Antibody variants against a Bradyrhizobium DUF2158 protein

The starting design was an antibody Fv whose heavy chain (HC) and light chain (LC) both sat against a DUF2158 domain-containing protein from Bradyrhizobium. All structures and binding effects here were computed, not measured.

Target: MELKAGDIVMLKSGGQPLTVADVKGDDVICLWMGAEGDLFRETLPLAVLEHLEELDDEDEDEDDEDEE

Starting design: VH: EVQLLESGGGLVQPGGSLRLSCAASGFTFSTRFMSWVRQAPGKGLEWVSSIDFDGDLIYYADSVKGRFTISRDNSKNTLYLQMNSLRAEDTAVYYCARNIYDGSTYEFGIDVWGQGTTVTVSS VL: QAVLTQPASLSASPGASASLTCTLRSGLNVRYFVIKWYQQKPGSPPQYLLRYYSDSKKQQGSGVPSRFSGSKDASANAGILLISGLQSEDEADYYCMIVDVHRYVFGGGTKLTVL

Backbone model:
């Protein structure tokens, strides 16, 4: 799997989507927003990441919206 | 027959140090992420630290940062936890833990636990 | 604020079902998390039971009977461990766990009593 800055990824263990800030070999620098709007940053192994679904940012399951 | 066997626990005074070891067998240790989890007497489970398969990326709980060091020696199939500046609240059973791998992807969750080694920090 | 909340205790009869809940705090959405479940008997280490993300993305631990299953209650923001056909050997502490980026977070545990 090839990642670059700006890509949206998820941990295979779940959780919110993360934004790739940089890729240094197998080390991926990821960004996310905390519940109170803080910006967080962590370096994660490439092996635990996957791309978010192909069109999922705009084609999210509408069933999830009904729960809101 | 996957096994994780911890050792190195004991009684130590506050401010002291201990080094825990975890001998791994029955799987390819060098391909697995590993963790330490502890359980204070009569309490729940608390994550301590995790390390990726080659020791490049390491994570710590806030309560142990700067005092504990996780490491591994893949040639010996052994995981380590160096514990310095020990406090009474570090008293717990310490479990060696193996992270989940489903044959194609890594996950941070835990699928195998060791028997635990007891650390008691007391004056 | 606890990240994961589990009831401290639960009782159920042999042969019945027990539904154990693991509620995520406000600000986290159970929809996005893989909920892991662990069983711990007195004097023993925890044992991995299963993980659940969705009906299409779930995994049973090795040797764990199919009467243990996971699910989610989105309206309660909770993961659920269902144990059907309860046996006396199911009396144990049960912990849920999520991984929030790199941080492993356990619930406080539920003591299940089979009476």
């Amino acid at each position: 799997m090839e990642l670059k800055a700006g890509d949206i990824v998820m941990l295979k263990s779940g959780g919110q989507p993360l934004t790739v800030a940089d890729v240094k070999g197998d080390d991926v620098i990821c960004l996310w927003m905390g519940a109170e709007g803080d910006l967080f940053r962590e370096t994660l192994p490439l092996a635990v990441l996957e791309h978010l679904e192909e069109l999922d940012d705009e084609d999210e399951d509408e069933d999830d919206e009904d729960e809101e | 027959e996957v096994q994780l066997l911890e050792s190195g626990g004991g009684l130590v005074q506050p401010g002291g140090s201990l080094r825990l070891s975890c001998a791994a067998s029955g799987f390819t240790f060098s391909t697995r992420f590993m963790s330490w989890v502890r359980q204070a007497p009569g309490k729940g489970l608390e994550w301590v630290s995790s390390i990726d398969f080659d020791g490049d990326l390491i994570y710590y709980a806030d309560s142990v940062k700067g005092r504990f060091t996780i490491s591994r020696d893949n040639s010996k199939n052994t995981l380590y936890l160096q514990m310095n500046s020990l406090r009474a609240e570090d008293t717990a059973v310490y479990y060696c833990a193996r992270n989940i791998y489903d044959g194609s992807t890594y996950e941070f969750g835990i699928d195998v636990w060791g028997q635990g080694t007891t650390v008691t920090v007391s004056s | 604020q606890a990240v994961l909340t589990q009831p401290a205790s639960l009782s159920a009869s042999p042969g019945a079902s027990a539904s154990l809940t693991c509620t995520l705090r406000s600000g986290l959405n159970v929809r996005y998390f893989v909920i892991k479940w662990y069983q711990q008997k007195p004097g023993s280490p925890p044992q991995y039971l299963l993980r659940y993300y969705s009906d299409s993305k779930k995994q049973q631990g090795s040797g764990v009977p199919s009467r243990f299953s996971g699910s989610k209650d989105a309206s309660a923001n909770a993961g659920i461990l269902l144990i059907s056909g309860l046996q006396s050997e199911d009396e144990a502490d049960y912990y849920c766990m999520i991984v929030d980026v790199h941080r492993y977070v356990f619930g406080g545990g539920t003591k299940l009593t089979v009476l």

Numbering is sequential along each chain, and residues without a chain label belong to the target. HC Phe108 and LC Val101 covered a hydrophobic patch around Leu11 and Leu44. CDR-H2 lay along Asp27 and the strand from Glu42 to Pro45, while CDR-L1 met the loop at Ser13 and Gly15. Each variant was compared with the incumbent, the best design so far.

The first variant, HC D56S, replaced an aspartate close to the likewise negative Asp27. Predicted affinity was about unchanged, and the start remained the incumbent. The serine could not be placed reliably, but removing the charge was apparently not enough.

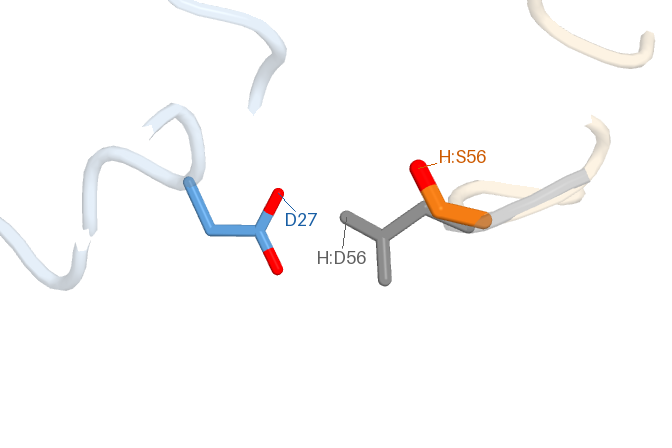
HC D56S beside Asp27, with the old side chain gray, the new one orange and the target blue. In every panel, a dashed line is a polar contact in that particular model; some don't hold up in repeat predictions, and the text doesn't count them.

HC D56R changed the same aspartate, together with HC Y59Q at a tyrosine that rested on Glu42 and hydrogen-bonded to the Thr43 backbone. This pair was predicted to bind worse. No dependable geometry emerged, though losing the tyrosine's contacts may have outweighed any attraction between arginine and Asp27.

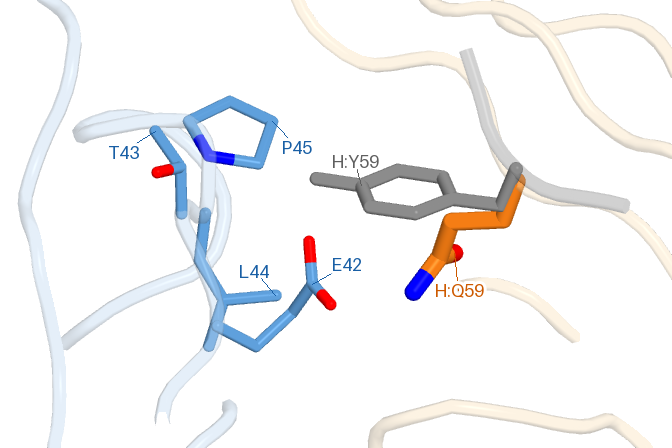
HC Y59Q overlaid on the earlier pose, with Glu42 through Pro45.

LC V34Q and LC H102K altered residues touching Ser13 and Glu42, respectively. The modelled interaction got weaker. Neither replacement had a clear position, so the loss could not be assigned, although lysine might seem a natural partner for glutamate.

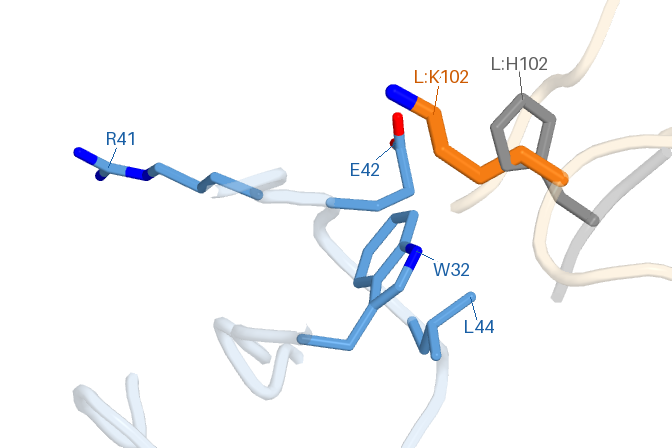
LC H102K overlaid on the earlier pose, near Trp32, Arg41 and Glu42.

HC D56T with HC Y59H revisited the aspartate near Asp27 and the tyrosine on Glu42 and Thr43. Predicted affinity decreased. The arrangement was uncertain, but histidine, like glutamine, may lack the reach and broad ring that tyrosine offered this strand.

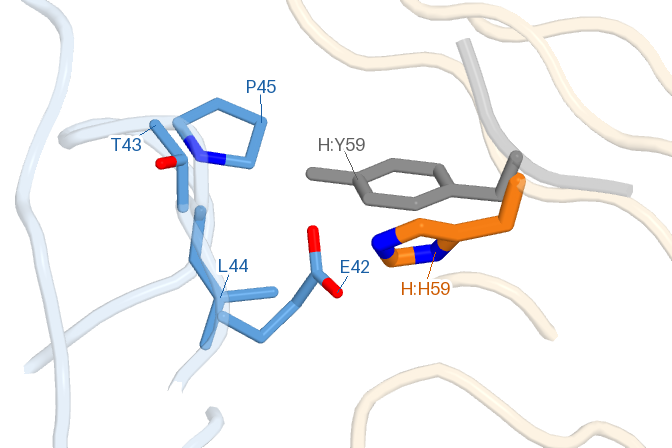
HC Y59H overlaid on the earlier pose, with Glu42 through Pro45.

Next, HC D56Y, facing Asp27, accompanied HC E107S, at a glutamate lying against Ser13. The variant was predicted to bind worse. Without a trustworthy structure, added bulk in CDR-H2 and lost contact in CDR-H3 both remained possible causes.

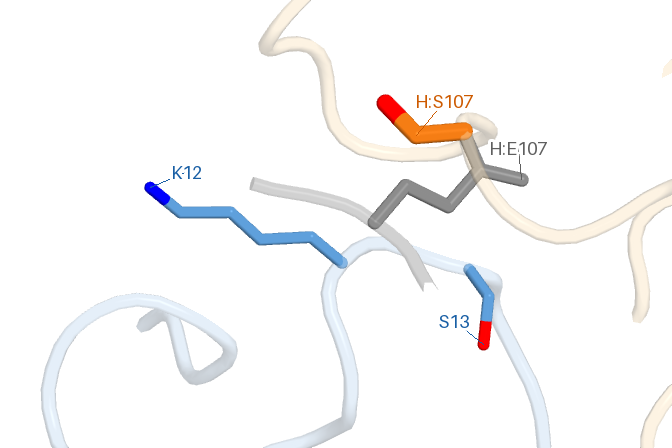
HC E107S with Lys12 and Ser13.

LC F33A removed a ring that lay over Gly15. The modelled interaction held roughly steady, and the mutation was not kept. Alanine made no lasting contact and the pose shifted, suggesting that the ring was dispensable or that repositioning compensated for it.

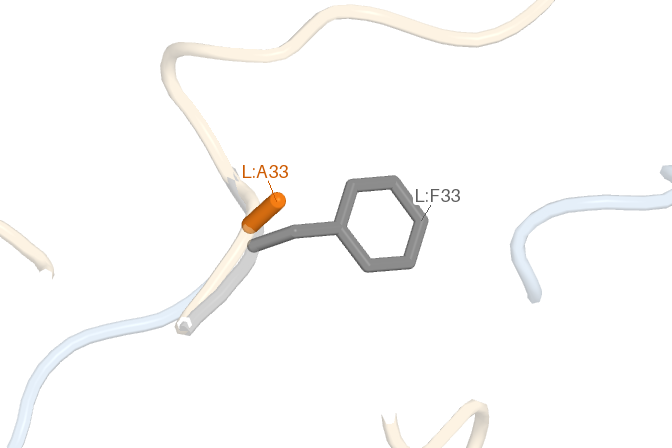
LC F33A, with the old binder overlaid on the new pose and no target residue near enough to draw.

HC Y106W enlarged the CDR-H3 aromatic residue resting on Ala47, in a target helix. Predicted affinity fell. Tryptophan's placement was unresolved; its larger ring system may have fitted poorly against the helix.

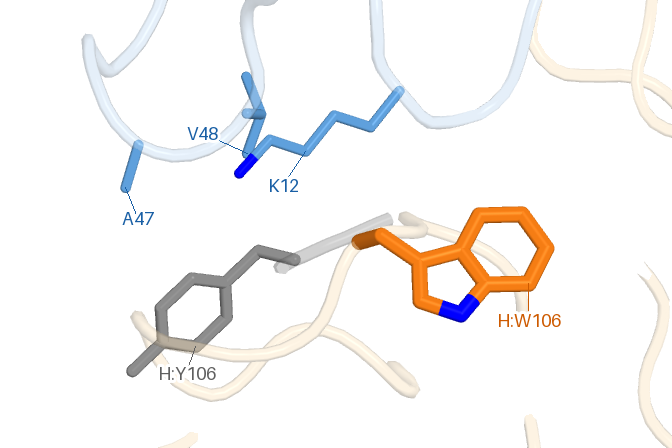
HC Y106W with Lys12, Ala47 and Val48.

LC G27M changed a glycine with no persistent target contact, and LC V99Y a valine against Ser13. Together they weakened the modelled interaction. Neither could be located with confidence, but tyrosine may have crowded Ser13, or losing glycine may have strained CDR-L1.

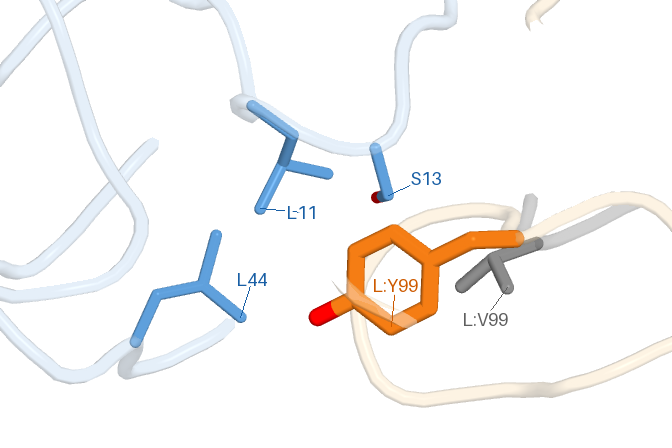
LC V99Y overlaid on the earlier pose, with Leu11, Ser13 and Leu44.

HC D56S, beside Asp27, returned with LC Y53I, at a CDR-L2 tyrosine lacking stable target contact. Predicted affinity increased, making this the incumbent. The serine only grazed Asp27 and the isoleucine made no consistent contact, but LC Val34 gained a backbone-to-backbone hydrogen bond with Ser13. Since the serine alone had been neutral, LC Y53I probably contributed, perhaps by letting the neighbouring loop settle.

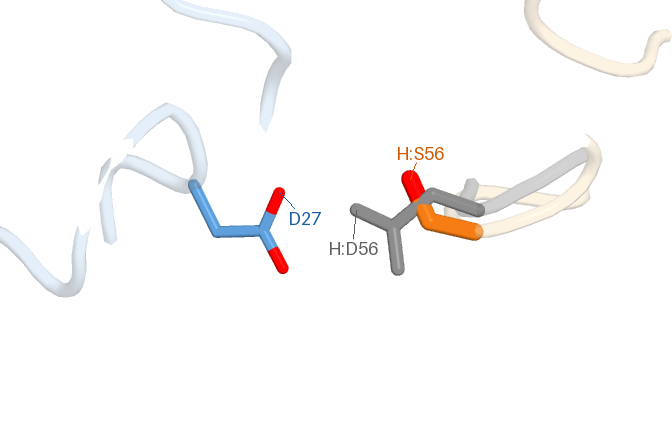
HC D56S beside Asp27.

LC I53K then replaced that isoleucine, which had no firm partner on the target. The variant was predicted to bind better and was carried forward. Lysine merely brushed Met10, which hardly explained the gain; its positive charge may have suited this strongly acidic target at longer range.

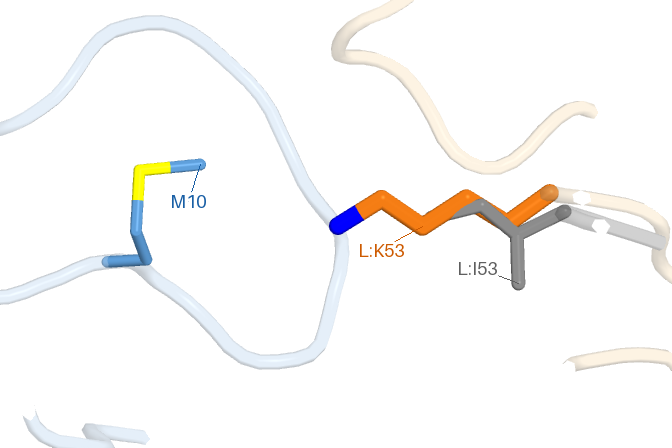
LC I53K with Met10.

HC Y106R and HC E107S changed the tyrosine on Ala47 and the glutamate that now touched both Lys12 and Ser13. Predicted affinity decreased sharply. No reliable pose resulted, and either mutation could have disrupted the fit of CDR-H3.

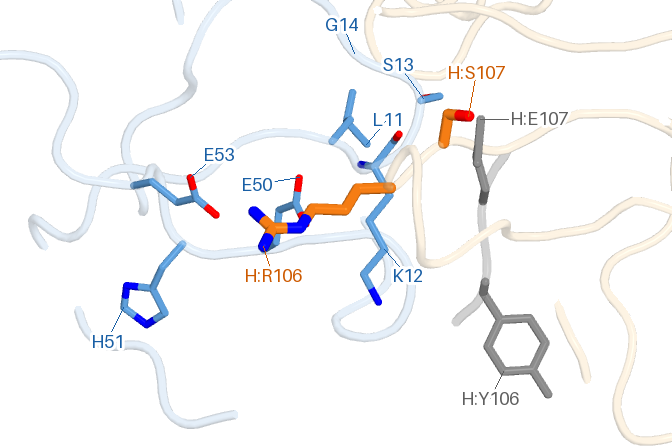
HC Y106R and HC E107S overlaid on the earlier pose, near Leu11 through Gly14 and Glu50.

HC F33L trimmed a CDR-H1 residue that sat against Pro45 and Val48. The modelled interaction got stronger, giving a new incumbent. Leucine kept only faint contact with Pro45, but HC Ser56 now hydrogen-bonded to Asp27 and HC Tyr106 reached Val48. Meanwhile, HC Asp52 came close to the like-charged Asp27, and HC Glu107 left Ser13. The smaller side chain plausibly allowed a rearrangement that helped on balance.

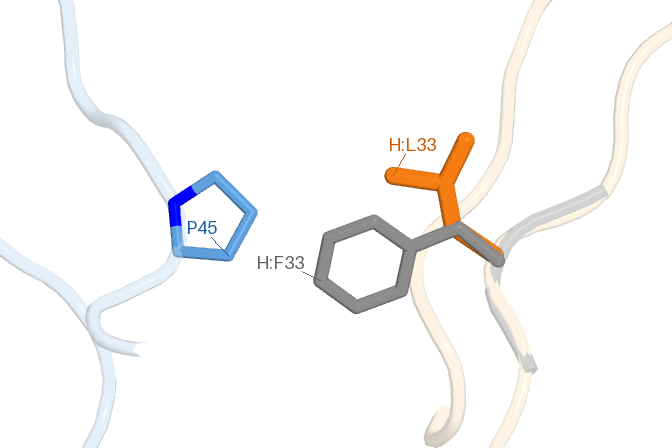
HC F33L near Pro45, with the old binder overlaid on the new pose.

HC F53K replaced a phenylalanine that skimmed Asp26, while HC L57I changed a leucine contacting Asp27, Thr43, Leu44 and Pro45. Predicted affinity rose, and both were kept. Lysine formed a salt bridge with Asp26, and isoleucine retained the leucine's partners. The charge pair was the likelier cause, although neither mutation was tested alone.

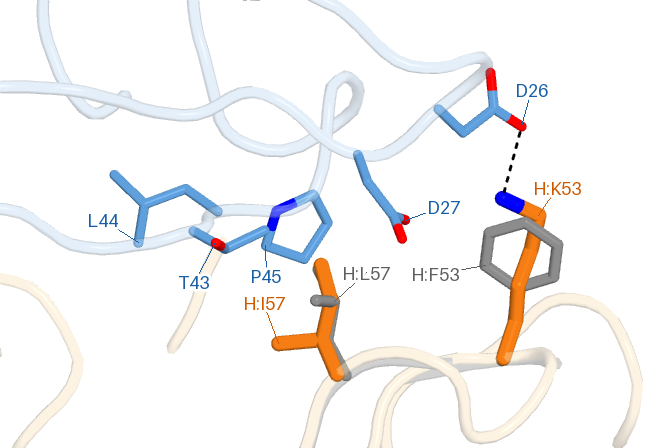
HC F53K and HC L57I with Asp26, Asp27 and Thr43 through Pro45.

HC Y106R was then tried alone, at a tyrosine now spanning Ala47 and Val48. It was predicted to bind far worse. Arginine had no well-defined placement, and a flexible, charged side chain probably suited this nonpolar surface poorly. Taken with the tryptophan result, this suggested that both shape and chemistry mattered here.

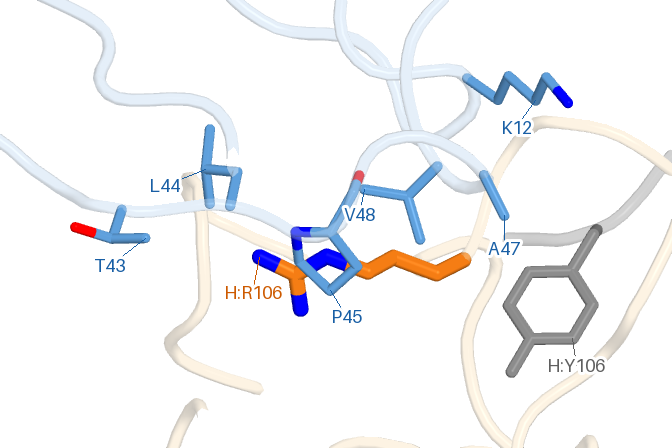
HC Y106R overlaid on the earlier pose, near Lys12, Pro45, Ala47 and Val48.

HC S56R replaced the serine bonded to Asp27, and HC F108E the ring contacting Leu11, Leu44, Pro45 and Val48. The modelled interaction became much weaker. The geometry was uncertain and the two effects were not separated, but burying a carboxylate among hydrophobic residues would be expected to be costly.

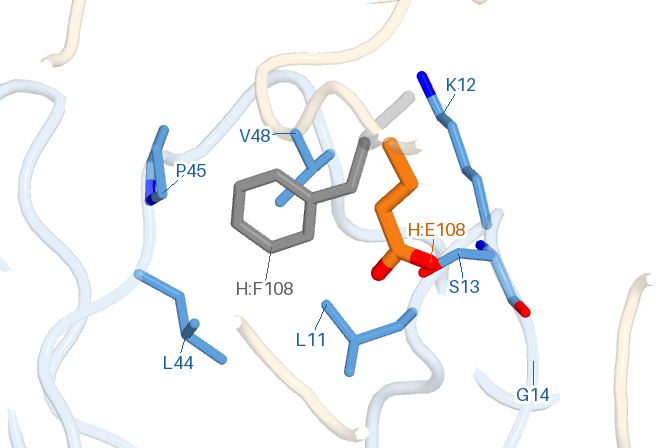
HC F108E overlaid on the earlier pose, near Leu11, Leu44, Pro45 and Val48.

The best design overall carried HC F33L, F53K, D56S and L57I, plus LC Y53K, reached by way of isoleucine. It was predicted to bind far better than the start, with a confidently modelled interface.

Final design: VH: EVQLLESGGGLVQPGGSLRLSCAASGFTFSTRLMSWVRQAPGKGLEWVSSIDKDGSIIYYADSVKGRFTISRDNSKNTLYLQMNSLRAEDTAVYYCARNIYDGSTYEFGIDVWGQGTTVTVSS VL: QAVLTQPASLSASPGASASLTCTLRSGLNVRYFVIKWYQQKPGSPPQYLLRYKSDSKKQQGSGVPSRFSGSKDASANAGILLISGLQSEDEADYYCMIVDVHRYVFGGGTKLTVL

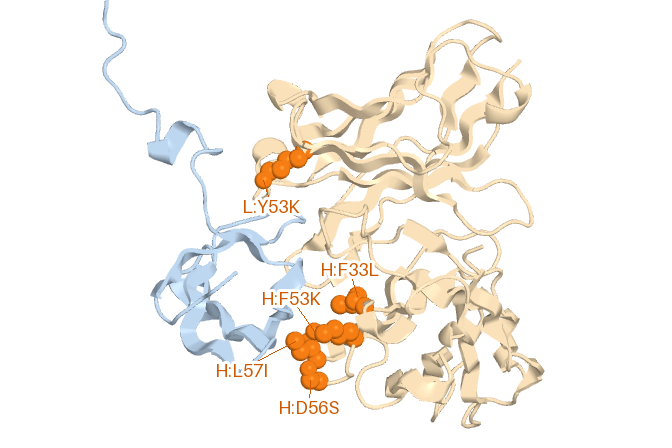
The final complex, with the target pale blue, the binder pale orange and side chains differing from the start as orange spheres.

For this target, the predictions favored nonpolar cover over Leu11, Leu44, Pro45, Ala47 and Val48, supplied by aromatic HC Phe108 and HC Tyr106 and aliphatic HC Ile57 and LC Val101, with leucine preferred to phenylalanine at HC 33. Hydrogen bonds to the target backbone flanked this core, from HC Tyr59 to Thr43, LC Tyr32 to Gly15 and LC Val34 to Ser13. At the acidic edge, the favored combination was lysine at HC 53 for Asp26 and a small hydrogen-bond donor at HC 56 for Asp27. Lysine was also preferred at LC 53.

The predictions argued most directly against arginine or tryptophan at HC 106. Paired mutations suggested also avoiding charge at HC 108, bulk at HC 56, shorter residues at HC 59 and HC 107, and larger replacements for LC Val34 and LC Val99 beside Ser13.